Nanobody design against Saganbacteria thioredoxin

Target, thioredoxin from Saganbacteria: MGEKPETTESQPLAEYLNQGLPAIVKLGADWCPPCRQMKPILKELAKELKGKVIVLDLDIEKHRDLAEQYGISSIPTTLFYNSKGKLKKKVVGFIGKDQILNILKTP

Starting nanobody, numbered sequentially like the target: QVQLVESGGGLVQAGGSLRLSCAASGSTSNIEMMGWYRQAPGKQRELVAAIFSGGSIYYADSVKGRFTLSRDNAKNTVYLQMNSLKPEDTAVYYCNVGMLWRYWGQGTQVTVSS

Backbone model:
Amino acid sequence: MGEKPETTESQPLAEYLNQGLPAIVKLGADWCPPCRQMKPILKELAKELKGKVIVLDLDIEKHRDLAEQYGISSIPTTLFYNSKGKLKKKVVGFIGKDQILNILKTP
Amino acid sequence: QVQLVESGGGLVQAGGSLRLSCAASGSTSNIEMMGWYRQAPGKQRELVAAIFSGGSIYYADSVKGRFTLSRDNAKNTVYLQMNSLKPEDTAVYYCNVGMLWRYWGQGTQVTVSS
Repeated sequence: MGEKPETTESQPLAEYLNQGLPAIVKLGADWCPPCRQMKPILKELAKELKGKVIVLDLDIEKHRDLAEQYGISSIPTTLFYNSKGKLKKKVVGFIGKDQILNILKTP
Repeated sequence: QVQLVESGGGLVQAGGSLRLSCAASGSTSNIEMMGWYRQAPGKQRELVAAIFSGGSIYYADSVKGRFTLSRDNAKNTVYLQMNSLKPEDTAVYYCNVGMLWRYWGQGTQVTVSS
């Protein structure tokens, strides 16, 4: 429970962003090789950061409106939200655990 | 912006081959992925193959082993080598950078006769 990234199956993205916690939202697809490479990294982070940072692993084809909102044209793309639900950073392409943790430490 | 030009389509007998080209120009420095999609009459557009900046490639199951995607970085061009073509490969083929759902060119027609 809470040992893997969340999805919007149980609640919409807005409800996750309204919990007073920072959030990591990766947009990807199961067919996408670098997206699959990120999956174990996100599983580790979801476990390590449970209760501190919300980690979501979302299918971009189910969230086309979100992709259009932030001008996202390729996958994987990772969105970083602050604790007030505002977008802090967008990173296109594969990113590793250390890079994600460094972004999370920046205000 | 990135400009994309598809070419190489045509009419071919089943079992034959075609090579499609997608030439990219303009602001090409940050392209993470390039891909080929196809749309047959009355069907939804489907992803056929995509190459990512790290060199990994995705192929749809329907084309694995028959289609080969390659990239010429010097020319900013992606090629789709289509071998052992079947009538069900008949479609308009579109090149795109990433998942640019809002921009589709005219594509290149591939027609495979039996």

All structures and changes in binding described here are computed predictions, not laboratory measurements.

Mutant 1. G98I, in the binder's CDR3, is predicted to be a large loss for binding. The original glycine only grazes target loop residues S73 and S74, and with isoleucine no reliable complex emerges. A bulky, branched hydrocarbon probably suits this spot beside two serines poorly.

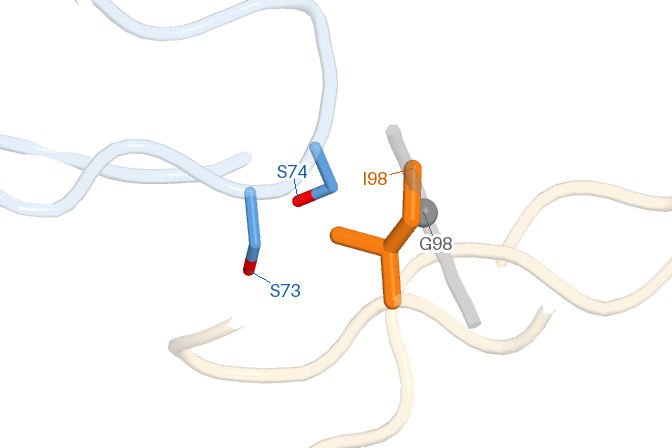
G98I laid onto the earlier design's pose near target S73 and S74, with the old residue gray, the new one orange and the target's residues blue. Only one of the repeated predictions is pictured each time, with dashes for its possible hydrogen bonds; the discussion ignores those that don't recur across predictions.

Mutant 2. The M99N variant of the binder loses predicted affinity. In CDR3, M99 lies against target W31 and E61 and forms a backbone-to-backbone hydrogen bond with S73. Asparagine keeps the bond but gives up both packing contacts, although binder L100 now reaches W31. The long, nonpolar methionine seems to cover surface that a short amide cannot.

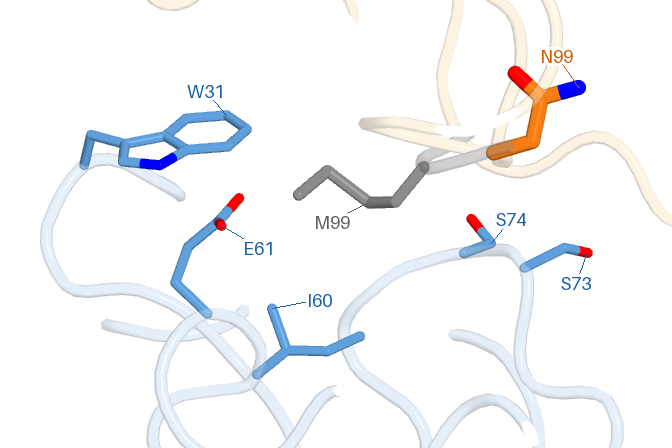
M99N with target W31, I60, E61, S73 and S74.

Mutant 3. The G98Q mutant should bind the target far less avidly than the best design so far, which is still the starting one. Glycine's light touch on target S73 and S74 gives way to an uncertain binding position. Glutamine is polar but long, so polarity alone does not appear to be enough here.

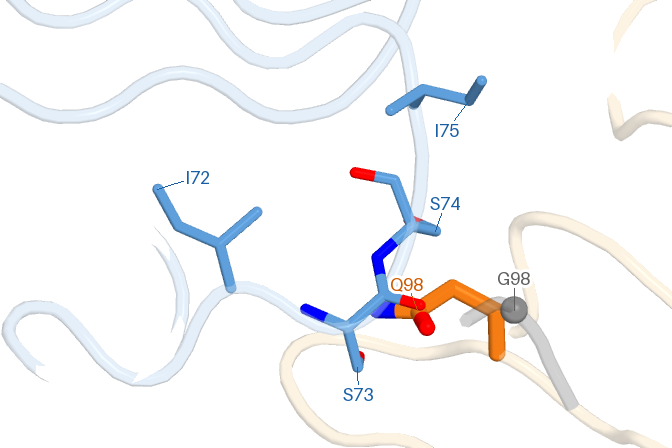
G98Q laid onto the earlier pose, with target I72, S73, S74 and I75.

Mutant 4. With G98L in place, the binder appears to fall far short of the best design so far. Again the model cannot place it with any certainty. Leucine branches farther from the backbone than isoleucine yet fares similarly, which suggests limited room beside target S73 and S74.

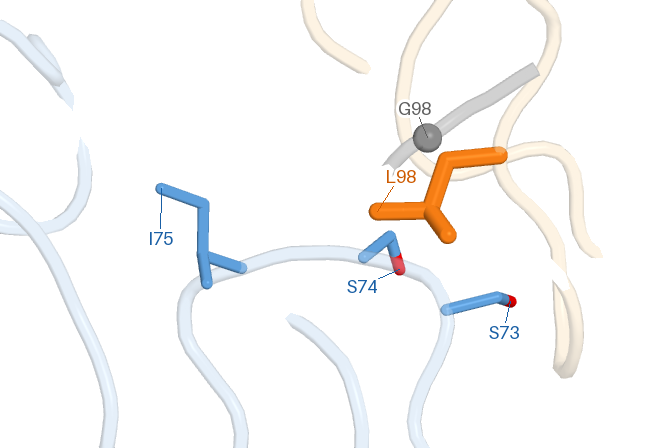
G98L laid onto the earlier pose, with target S73, S74 and I75.

Mutant 5. With F52R in CDR2, the binder is predicted to underperform the best design so far by a wide margin. F52 rests on target W31, C32, P33 and P34, part of thioredoxin's active-site motif. The arginine mutant has no dependable docking arrangement. This largely nonpolar patch probably suits a flat hydrophobic ring better than a flexible, charged chain.

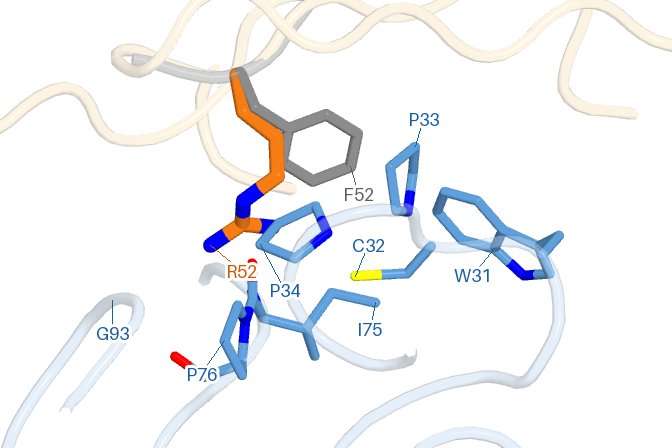
F52R laid onto the earlier pose, with target W31, C32, P33, P34, I75, P76 and G93.

Mutant 6. The prediction for L100N, in CDR3, places it about level with the best design so far. Leucine leans on target S73, whereas asparagine makes no lasting contact, so that packing seems to add little at this stage. The starting design is kept.

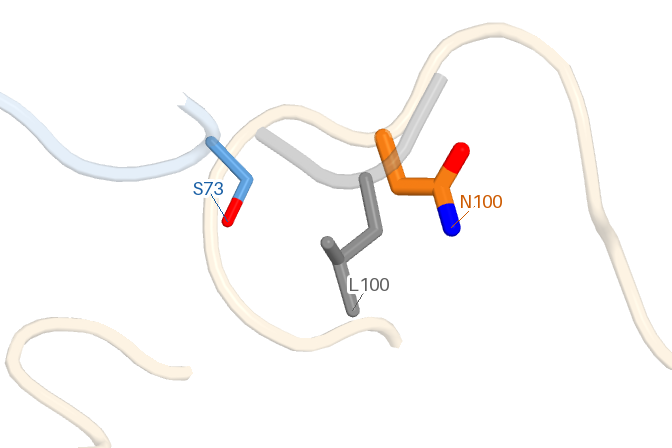
L100N with target S73.

Mutant 7. Together, I57E in CDR2 and G98D in CDR3 are a predicted gain for binding. Binder position 57 only brushes target P33 before and after, and D98 just touches S73, where glycine skimmed both S73 and S74. The clearer changes are nearby in CDR3: M99 now packs against target S73, while L100 meets E68 and hydrogen-bonds through its backbone to R64. The short, charged aspartate may settle the loop differently, but neither substitution is tested alone, so the credit cannot be divided. Both are carried forward.

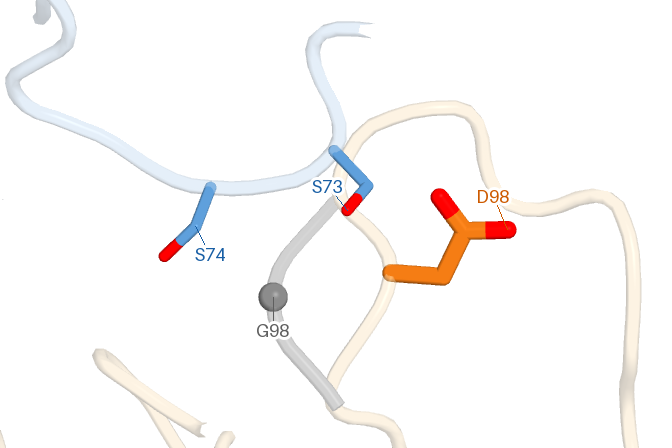
G98D with target S73 and S74.

Mutant 8. The L100V variant loses much of its predicted affinity relative to this new best design. L100 lies against A67 and E68 on a target helix, with its backbone bonded to R64; valine merely grazes S73. Binder M99 also loses target I60 and S73, and binder E32 loses G93. New contacts from binder D98 to S74 and W101 to I60 do not compensate. Valine, shorter and branched next to the backbone, may disturb the rearranged loop. The neutral L100N result comes from a design without that arrangement.

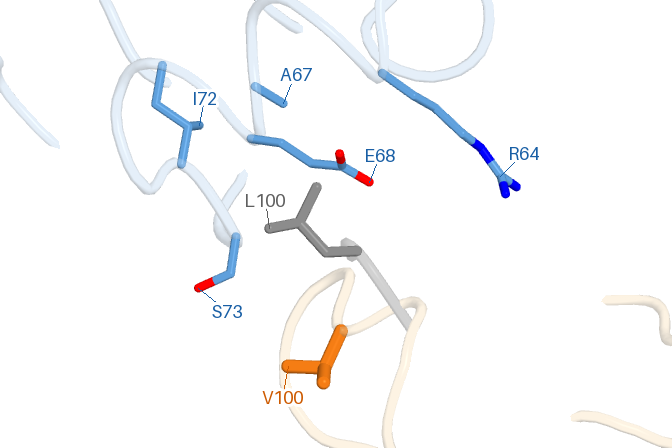
L100V with target R64, A67, E68, I72 and S73.

Mutant 9. The F52Y mutant should bind the target far less avidly than the best design so far. Phenylalanine covers target W31 through P34, but adding a single hydroxyl leaves no convincing model of the complex. The ring's tip may have no room, or no partner, for a polar group.

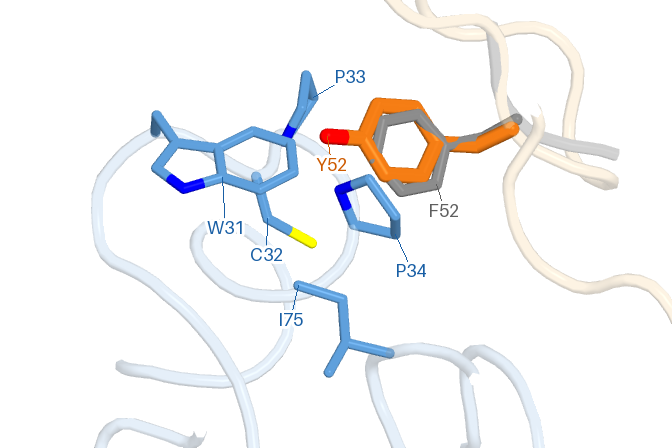
F52Y laid onto the earlier pose, with target W31, C32, P33, P34 and I75.

Mutant 10. With E32N in CDR1, the binder appears to outbind the best design so far. Glutamate packs against target V92 and G93. Asparagine keeps the V92 contact and adds hydrogen bonds to S74 and the backbone of I75. Its short, neutral amide can both donate and accept hydrogen bonds, which likely suits this loop. That seems to outweigh the loss of binder M33's contact with W31, M99's packing on S73 and L100's bond to R64. E32N joins I57E and G98D.

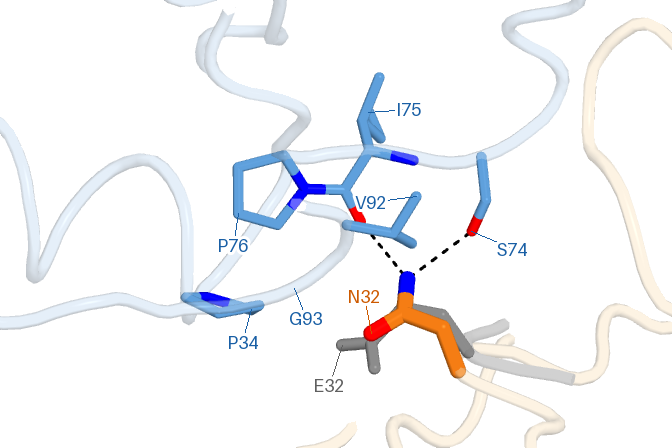
E32N with target P34, S74, I75, P76, V92 and G93.

Mutant 11. With Y58R in CDR2, the binder is expected to do far worse than the best design so far. Y58 packs against target W31, and with arginine the binder's placement becomes unreliable. The tryptophan probably favors an aromatic neighbor here over a mobile, charged one.

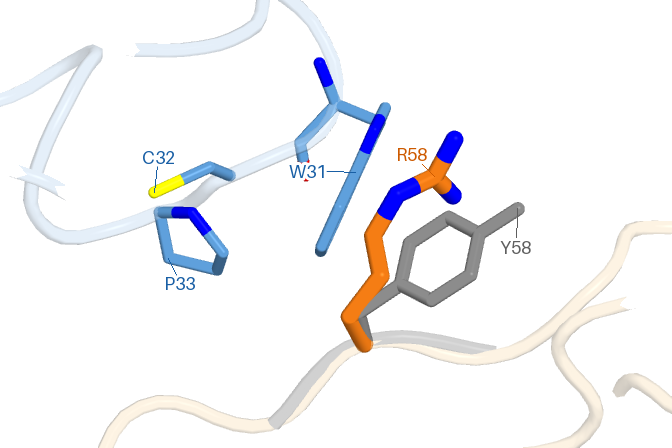
Y58R laid onto the earlier pose, with target W31, C32 and P33.

Mutant 12. The prediction for F52S places it far below the best design so far. Serine removes the ring that spans target W31 through P34, and no trustworthy complex remains. Taken with arginine and tyrosine, this suggests that the patch needs a side chain that is both sizable and wholly nonpolar.

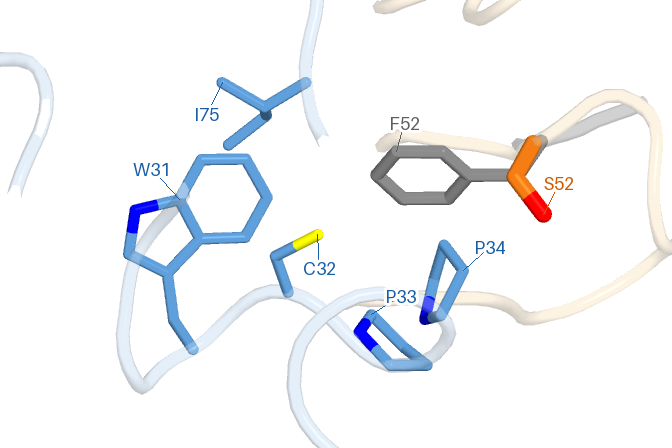
F52S laid onto the earlier pose, with target W31, C32, P33, P34 and I75.

Mutant 13. N32Q is a large predicted loss for binding. Glutamine still touches target S74 and V92, and binder M33 regains W31, but asparagine's hydrogen bonds to S74 and the I75 backbone disappear. One extra methylene apparently carries the amide out of position. The original glutamate has the same length and also lacks these bonds.

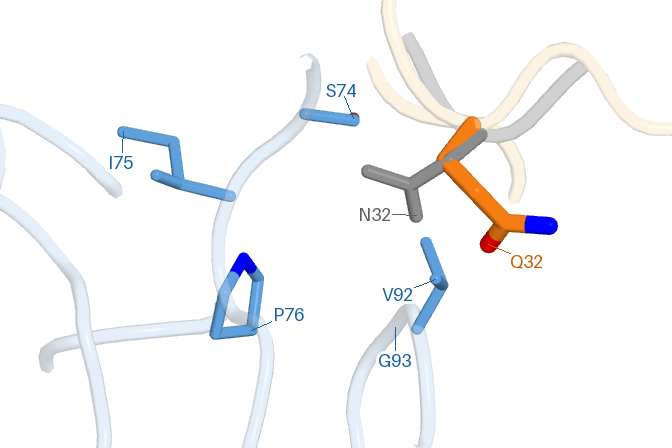
N32Q with target S74, I75, P76, V92 and G93.

Mutant 14. The D98T variant loses a great deal of predicted affinity. In the best design so far, D98 both packs against target S73 and hydrogen-bonds to it. With threonine, the model finds no clear binding mode. Threonine is small and polar, but its branched, uncharged side chain seems a poor stand-in for the carboxylate.

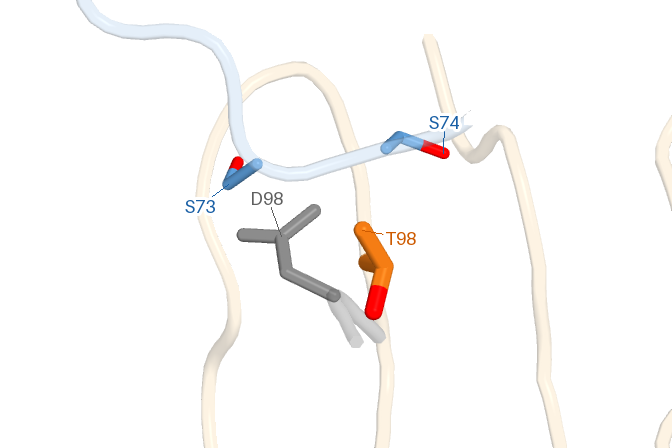
D98T laid onto the earlier pose, with target S73 and S74.

Mutant 15. The double mutant carrying N32T and Y58R should bind the target far less avidly than the best design so far. It replaces both the amide that bonds to target S74 and I75 and the ring that meets W31, and it yields no credible complex. Y58R does this on its own, so the effect of N32T remains unknown.

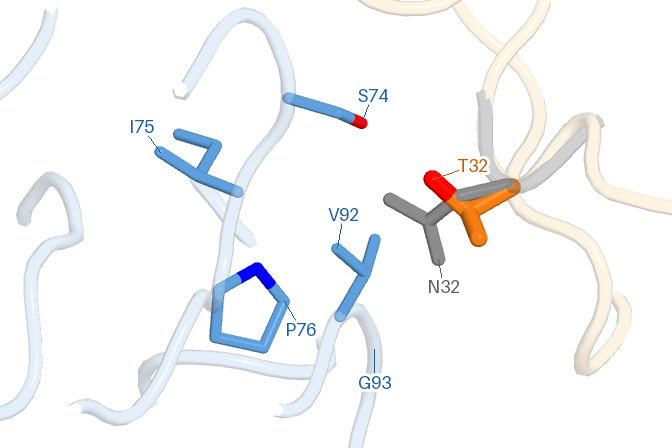
N32T laid onto the earlier pose, with target S74, I75, P76, V92 and G93.

Mutant 16. With D98N in place, the binder appears to trail the best design so far by a long way. Asparagine packs against target S73 and S74 but lacks aspartate's hydrogen bond to S73. Added packing by binder N32 on S74, M33 on W31 and Y58 on P33 does not make up for it. Since the two side chains are nearly the same shape, the carboxylate itself probably matters.

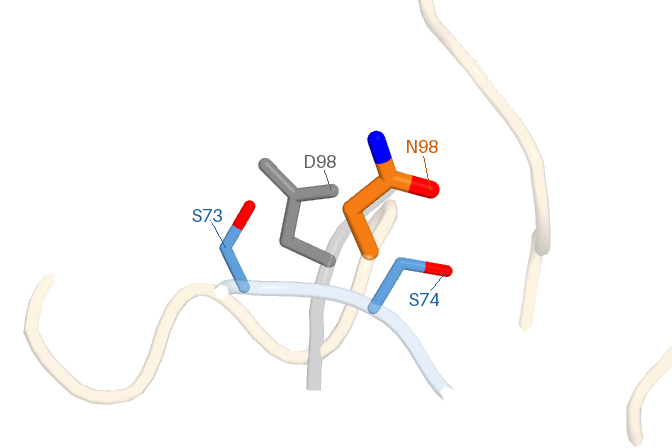
D98N with target S73 and S74.

Mutant 17. With W101S in CDR3, the binder is predicted to outperform the best design so far. In the starting design W101 lies against target I60, R64 and A67, but by now it has no consistent contact, and serine has none either. The contacts do not explain the gain, though shedding an unused bulky group might help the loop settle. The substitution is kept.

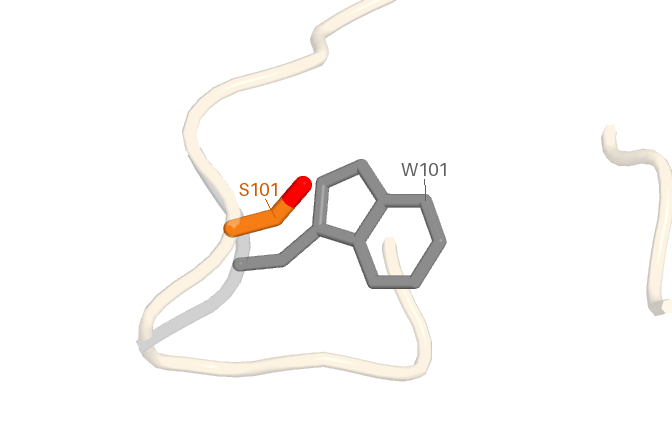
W101S, with no target residue close enough to be drawn.

The best design overall carries E32N, I57E, G98D and W101S. It is predicted to bind far better than the starting design, and its interface is modelled with confidence.

Final nanobody: QVQLVESGGGLVQAGGSLRLSCAASGSTSNINMMGWYRQAPGKQRELVAAIFSGGSEYYADSVKGRFTLSRDNAKNTVYLQMNSLKPEDTAVYYCNVDMLSRYWGQGTQVTVSS

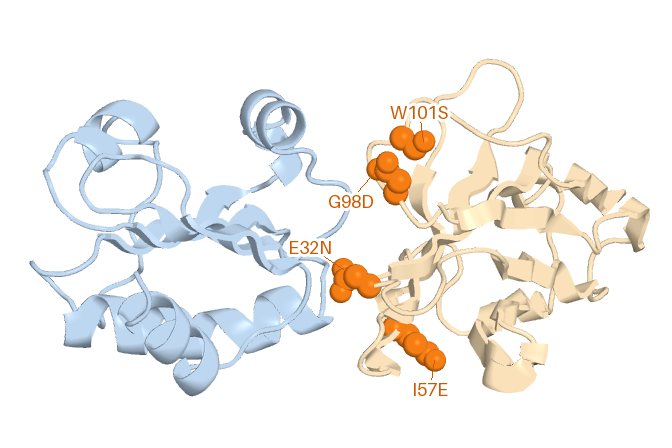
The final complex, with the target pale blue, the binder pale orange and the side chains that differ from the start as orange spheres.

On the target's W31 to P34 patch, the predictions favor aromatic and nonpolar cover. Binder F52 spans all four residues, and arginine, serine and even tyrosine are strongly disfavored in its place. Y58 meets W31 and is better left aromatic than changed to arginine. Framework L47 on W31 and CDR2 S56 on P33 complete this region, though neither is varied.

Along the target's S73 to I75 loop, the predictions favor short, precisely placed polar groups. Binder position 32 does best with asparagine, which hydrogen-bonds to S74 and the I75 backbone while touching V92; the longer glutamate and glutamine do worse. Position 98 favors aspartate beside S73, although its hydrogen bond is not seen in the final model. Isoleucine, leucine, glutamine, threonine and asparagine are all to be avoided there.

In the rest of CDR3, the predictions favor methionine over asparagine at 99, where it ends up packed against target S74 and I75 with its backbone bonded to S73. They favor leucine over valine at 100, where it finally rests on target I60. Position 101 does better with serine once tryptophan no longer reaches the target, and the separate value of E57 is unresolved.